User: The target is a DUF6683 family protein from Brevundimonas diminuta.

Target sequence: MDARSVSVADFIERTAGREAAERTRSAFQSGDPIASWAGIVREDGLRTGDLADAMAAYWILNWIMANQGDNNRTQALAVRDQVRGVIGGSPAVARLGDAGRQEMAEVLMLNFLVQQATYVDAMQRGDQAMMRRLGDAAVARFRNEMGVDLRRLQLTDAGLVSAS

Starting minibinder: DSKELLSKMVDKAKEKAEDAYKKGKISKELFDAVKDFYDYAKSHDPDEIDPNDIFFFKFIFLVLIQ

Folding the sequences together gives this model.
Amino acid sequence: MDARSVSVADFIERTAGREAAERTRSAFQSGDPIASWAGIVREDGLRTGDLADAMAAYWILNWIMANQGDNNRTQALAVRDQVRGVIGGSPAVARLGDAGRQEMAEVLMLNFLVQQATYVDAMQRGDQAMMRRLGDAAVARFRNEMGVDLRRLQLTDAGLVSAS
Amino acid sequence: DSKELLSKMVDKAKEKAEDAYKKGKISKELFDAVKDFYDYAKSHDPDEIDPNDIFFFKFIFLVLIQ
């Protein structure tokens, strides 16, 4: 298990407790995390070699947790296109180079896997209190760091748009 | 005041990026690239920073501060 996987398990322990962290640690020890990510998003058409795809998946997952929602392929690809529009115009992203963009994408994929595994586990156990905590954490994260209220966004065929 | 808020966010982000590097979450090369961007953002007026860069920087910060 690589150092990124260990650090991810430590994060879950701080936010969701030791039992969830141990389940995540076991999953990383038993498989290829990038292949696991690819499997989760395969029907959405998102790719492992693309920073925008990793960012879109992360944003959509946090929106799903915030709203106890779901997405389809059209919506996922629309969010990816929104992200591509932003990072395609970013000099900072351009300066990362191919290797830097791919490493950043993989960091995003690992963080996605942690949150997704924790949320799915709570759903499967019927743990509504944990689901609410995870959704509230997602809302707080995006409000505090992005200035975005996930609960005021709709996930649509045009991507994430402000709700009227 | 926006400049002060951005500066505080940059300082926190650099600290968390260094912590991520020390824990093996990111390579030295990625840490240096992220740090260079944060240093640039801190040394400039927010109005001078490309808004696409601001979006990207804030997005990276979401995962680095975890």

Expert: All structures and binding changes here come from computational prediction, not from the lab.

User: Is L30→A in the binder likely to hurt the interaction?

Expert: Yes, it is predicted to hurt. L30, in the binder's second helix, rests against target E103 and M104, which alanine hardly reaches. The lost nonpolar contact probably explains the decline. The starting design remains the reference, the best design so far and the basis for the next mutant.

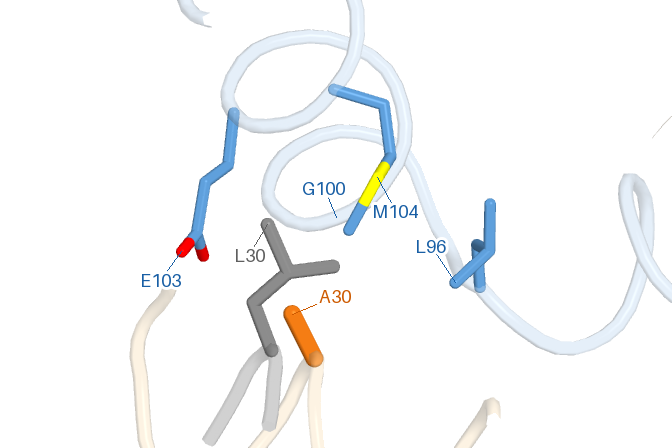
L30→A near target L96, G100, E103 and M104, with the old side chain in gray, the new one in orange and the target's residues in blue. Only one of the repeated predictions is pictured each time, with dashes for its possible hydrogen bonds; the description keeps to bonds found in a majority of the models.

User: Would you keep the K23→P mutant or drop it?

Expert: Drop it; predicted binding suffers. Neither residue makes steady target contact at this first-helix position. Proline may distort the helix, a cost that new contacts elsewhere, including a salt bridge from binder K12 to target E145, apparently do not offset.

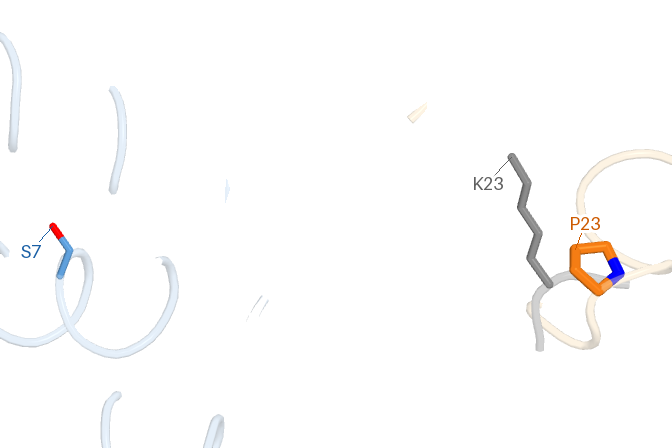
K23→P, shown with target S7.

User: Is a mutant with L30→M, F37→L and N52→K worth synthesizing for tighter binding?

Expert: No, it is expected to bind worse. M30 adds contact with target G100, and L37 with target R95. In the third helix, K52 still lies against target V86, G89 and S90 but loses asparagine's hydrogen bond to the G89 backbone. That loss is a plausible cause, though the substitutions cannot be judged separately.

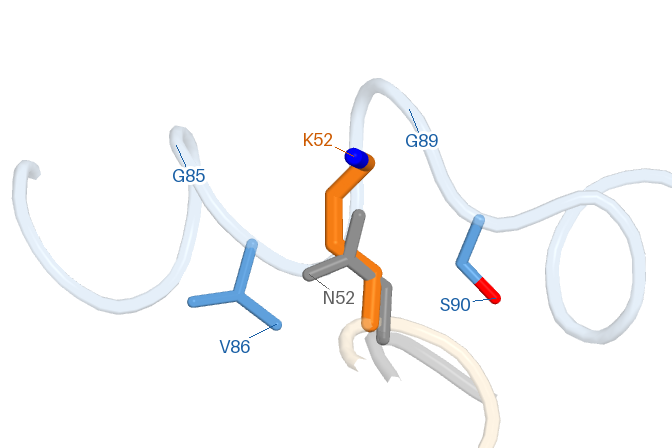
N52→K beside target G85, V86, G89 and S90.

User: Are I26→K and A33→L together likely to hurt?

Expert: Yes, predicted binding is far worse. In the reference, loop residue I26 grazes target E103 and V107, and second-helix A33 grazes target L96. The mutant has no reliable modelled placement on the target, so its contacts cannot be read. Added charge at 26 or bulk at 33 might upset the binder's fold.

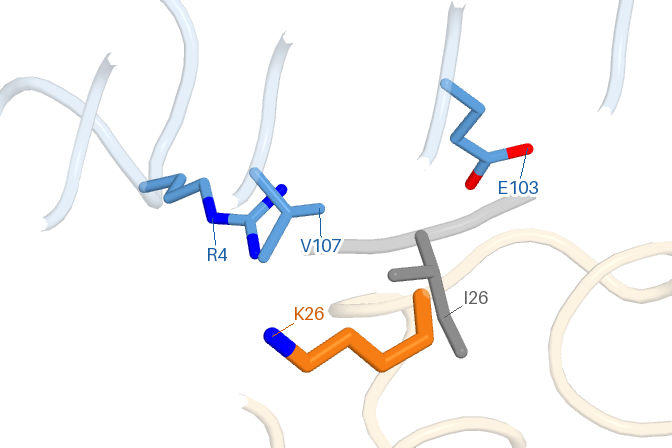
I26→K with target R4, E103 and V107.

User: Would you keep F61→Y?

Expert: Either way; predicted binding hardly shifts. Both rings lie against target E145 from the third helix, and the added hydroxyl finds no new target partner. The reference retains F61.

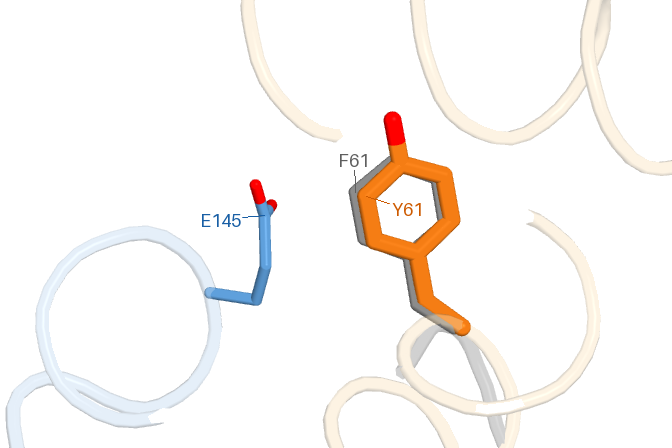
F61→Y next to target E145.

User: Is K25→G with F37→W worth making?

Expert: No, the prediction is weaker binding. Loop residue K25 leans on target S7, whereas glycine only brushes target A3, R4 and V107. Despite its size, W37 keeps little of the contact F37 makes with target A92. Either loss could matter, even with a new hydrogen bond from binder Q66 to target Q115.

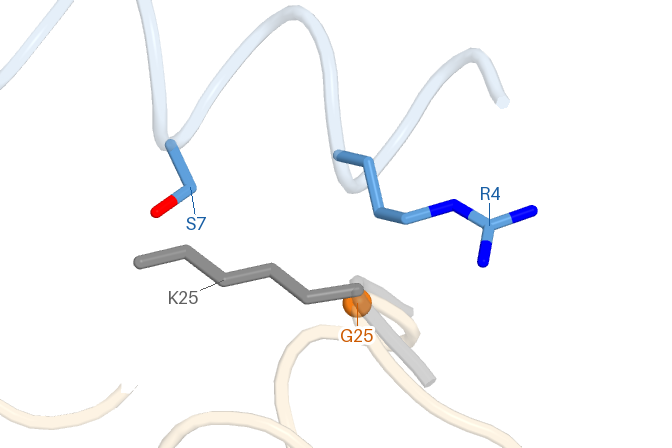
K25→G near target R4 and S7.

User: Does A17→G harm the interaction?

Expert: Yes, it likely does. Neither residue has a steady target contact, so the interface offers no explanation. Glycine favors helices less than alanine does and may destabilize the first helix.

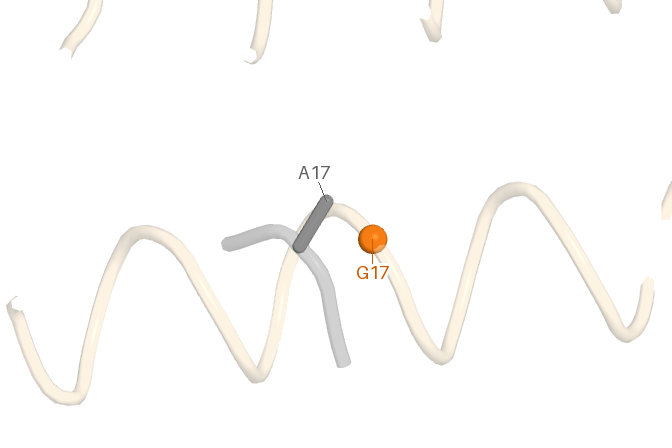
A17→G, with no target residue close enough to draw.

User: Keep or drop I60→V?

Expert: Either way; computed binding is about the same. The smaller valine still meets target M104 from the third helix, and binder F56 now touches M104 too, so the extra carbon seems dispensable. The reference retains I60.

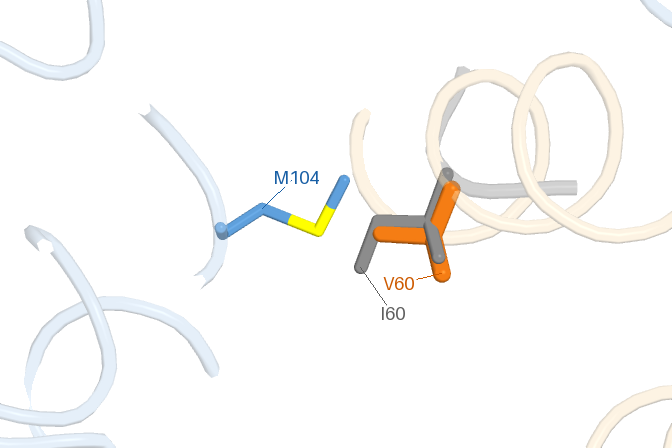
I60→V against target M104.

User: Is S7→D with L62→I worth synthesizing?

Expert: Yes, it is predicted to bind better. Binder position 7, in the first helix, has no steady target contact with either residue. I62, in the third, touches the same target residues as leucine: Y58, R141, F142, E145 and M146. A snugger fit or a change within the binder could be responsible, but the contacts do not say which. This mutant becomes the reference.

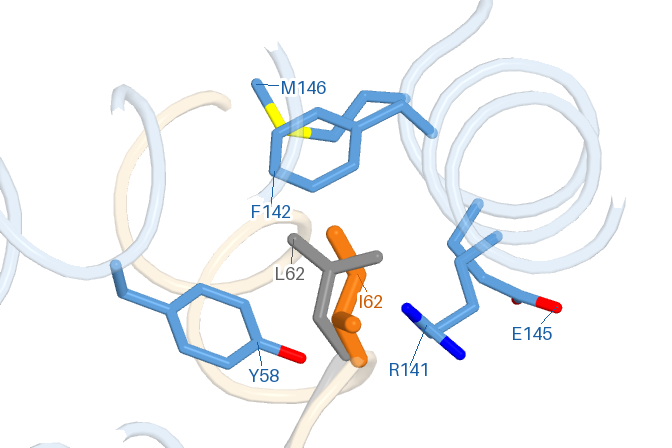
L62→I among target Y58, R141, F142, E145 and M146.

User: Is V63→T likely to hurt?

Expert: Yes, predicted binding weakens. V63, late in the third helix, contacts target Y58, L108 and N111. Threonine keeps Y58 and L108 but loses N111. In this setting, it may be giving up nonpolar contact without a hydrogen bond to the target in return.

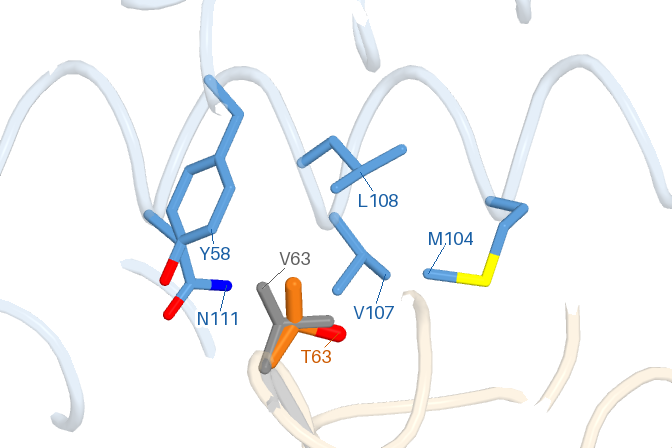
V63→T with target Y58, M104, V107, L108 and N111.

User: Would you keep F56→V?

Expert: Drop it; predicted binding suffers badly. F56 extends from the third helix into a hydrophobic pocket of target L51, M55, V93 and L96. Valine reaches only V93, probably leaving much of the pocket empty.

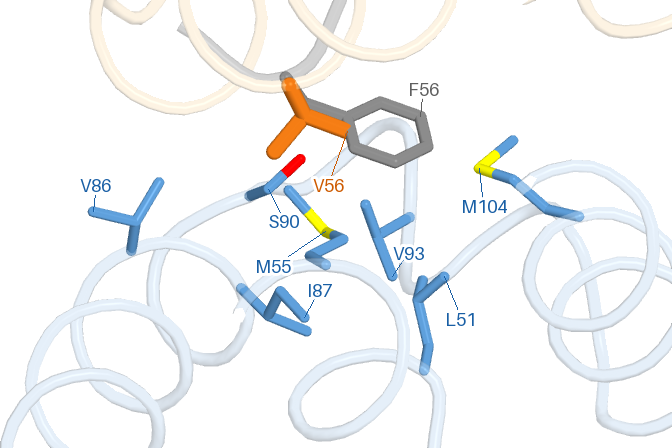
F56→V amid target L51, M55, V86, I87, S90, V93 and M104.

User: Is I26→V with F59→W worth making?

Expert: No, it is expected to bind far worse. V26 loses a faint contact with target V107. The binder's new tryptophan, in the third helix, has the same target neighbors as phenylalanine: M55, Y58, W59, L108, F142 and M146. Meanwhile, binder F56 loses target L51 and M55, and binder K25 loses a backbone hydrogen bond to target R4. The larger ring may crowd the site, but I26→V could also contribute.

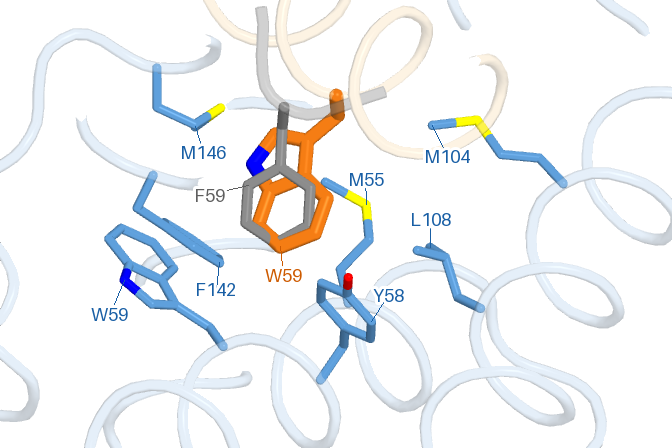
Binder F59→W among target M55, Y58, W59, M104, L108, F142 and M146.

User: Would Y21→F hurt the interaction?

Expert: No, it probably stays the same. Neither ring makes steady target contact from this first-helix position, and the hydroxyl appears unimportant. The reference retains Y21.

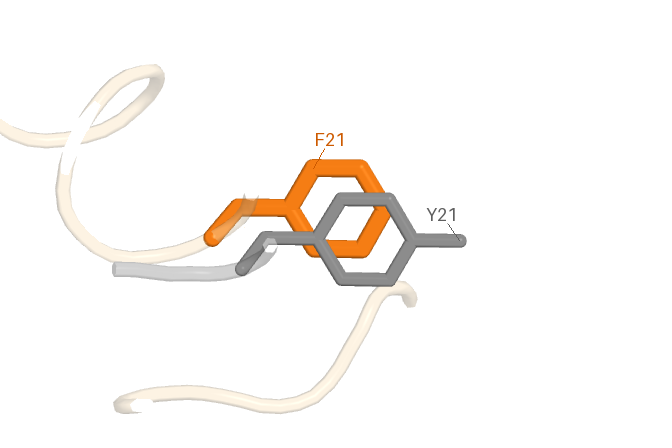
Y21→F, with no target residue near enough to show.

User: Keep or drop the combination of A13→L, F61→Y and V63→T?

Expert: Keep it; predicted binding improves, and this becomes the reference. Position 13, in the first helix, makes no steady target contact before or after, and Y61 stays against target E145. T63 trades target Y58 for M104, keeps L108, and makes a backbone hydrogen bond to N111. Binder K12 gains a salt bridge with target E145, and binder E29 hydrogen bonds to the backbone of target G97 and G100, although binder F56 loses target L51 and M55.

On earlier references, F61→Y alone is neutral and V63→T alone is unfavorable. L13 may adjust how the helices sit together, but it is never tried alone, so the gain belongs to the combination.

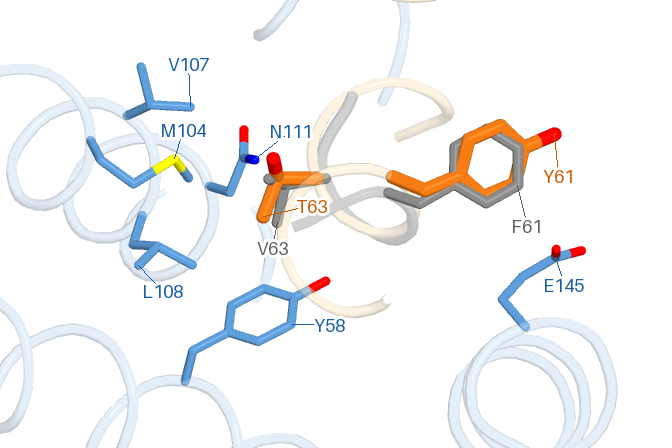
V63→T and F61→Y with target Y58, M104, V107, L108, N111 and E145.

User: Is D53→G worth synthesizing?

Expert: No, predicted binding is far weaker. Early in the third helix, D53 hydrogen bonds to target S90 and the A92 backbone while touching P91 and A92. Glycine keeps only a backbone hydrogen bond to S90, and neighboring binder N52 loses its bond to target G89. Aspartate seems to secure this end of the helix, which glycine may also loosen.

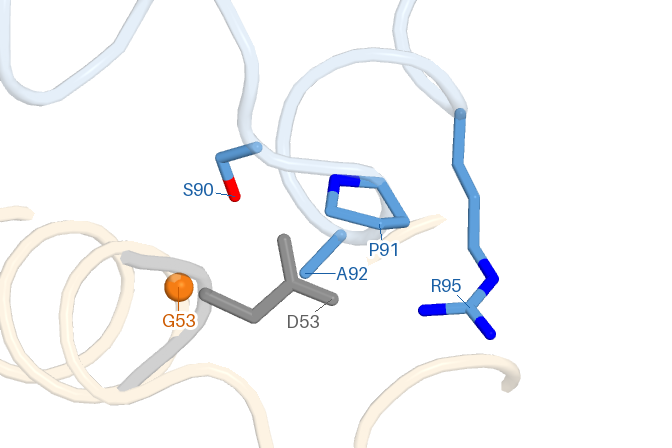
D53→G near target S90, P91, A92 and R95.

User: Is K58→R likely to hurt?

Expert: No, predicted binding is about unchanged. Both long, positive side chains lie against target M146 from the third helix. Arginine adds a hydrogen bond to the M146 backbone while binder F56 loses target M104, with no evident net benefit. The reference retains K58.

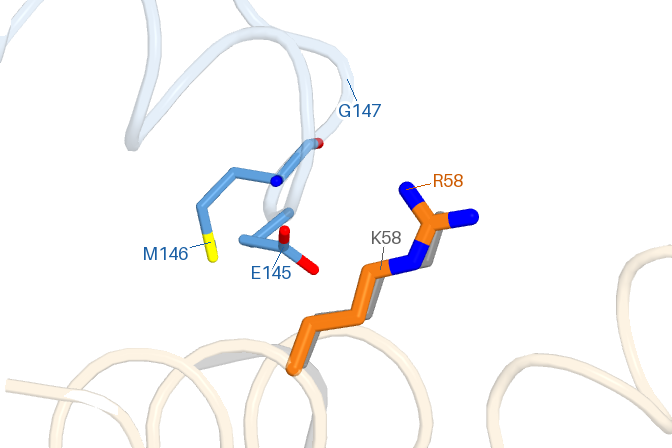
K58→R beside target E145, M146 and G147.

User: Would you keep F59→M?

Expert: Keep it; modelled binding improves, making this the reference. Methionine preserves contact with target M55, Y58 and M146, and trades target L108 for W59. Binder F56 regains target M55, binder F55 moves from target M55 to I87, and binder T63 gains target V107 but loses its backbone bond to N111. A flexible hydrophobic chain may fit here better than a rigid ring, consistent with the poor result for the tryptophan-containing mutant.

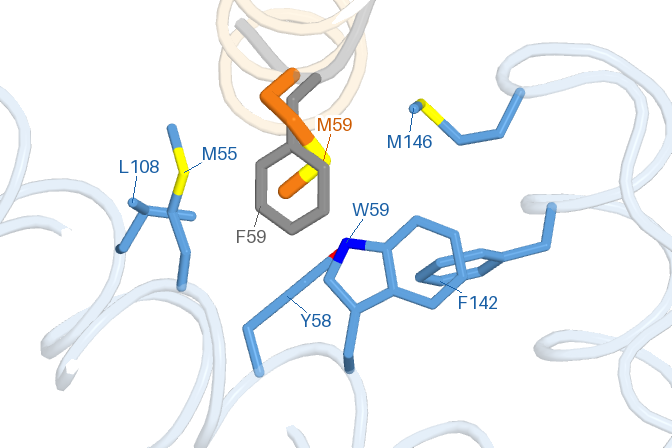
F59→M among target M55, Y58, W59, L108, F142 and M146.

User: Which design is best overall, and what does this target want from a binder?

Expert: The best carries S7→D, A13→L, F59→M, F61→Y, L62→I and V63→T. It is predicted to bind far better than the start, with a confidently modelled interface.

Final sequence: DSKELLDKMVDKLKEKAEDAYKKGKISKELFDAVKDFYDYAKSHDPDEIDPNDIFFFKMIYITLIQ

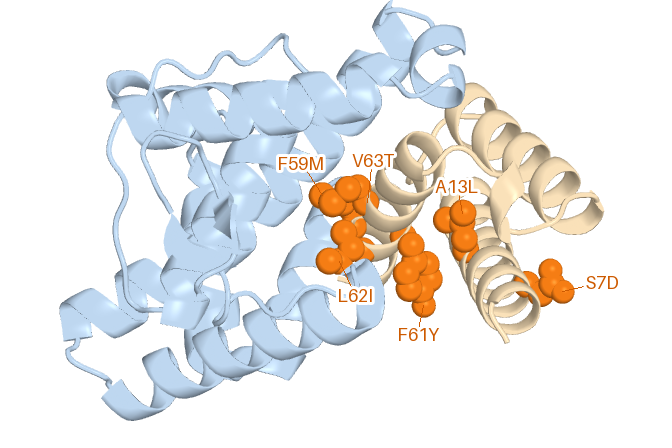
The final complex, with the target in pale blue, the binder in pale orange and side chains that differ from the start as orange spheres.

The predictions favor a hydrophobic face on the binder's third helix, with side chains sized to their sites. Position 56 wants a large group such as phenylalanine against target M55, V93 and L96. Position 59 prefers methionine to phenylalanine beside target Y58 and W59. Binder F55 covers target V86, I87 and M146, though it is never varied, and I62 sits against target Y58 and F142. Position 60 accepts isoleucine or valine, 61 either phenylalanine or tyrosine, and 58 lysine or arginine. Threonine at 63 appears in an improved design only when introduced with L13 and Y61.

Around that face, the predictions favor D53 for hydrogen bonds to target S90 and A92, probably N52 for the target G89 backbone, and leucine over alanine at 30, near target E103. They argue against shrinking F56, removing the D53 side chain, or putting glycine at 17 or proline at 23, even though those two positions lack steady target contact. The pairs I26→K with A33→L, I26→V with F59→W, and K25→G with F37→W are also best avoided, although no single substitution in them can be blamed.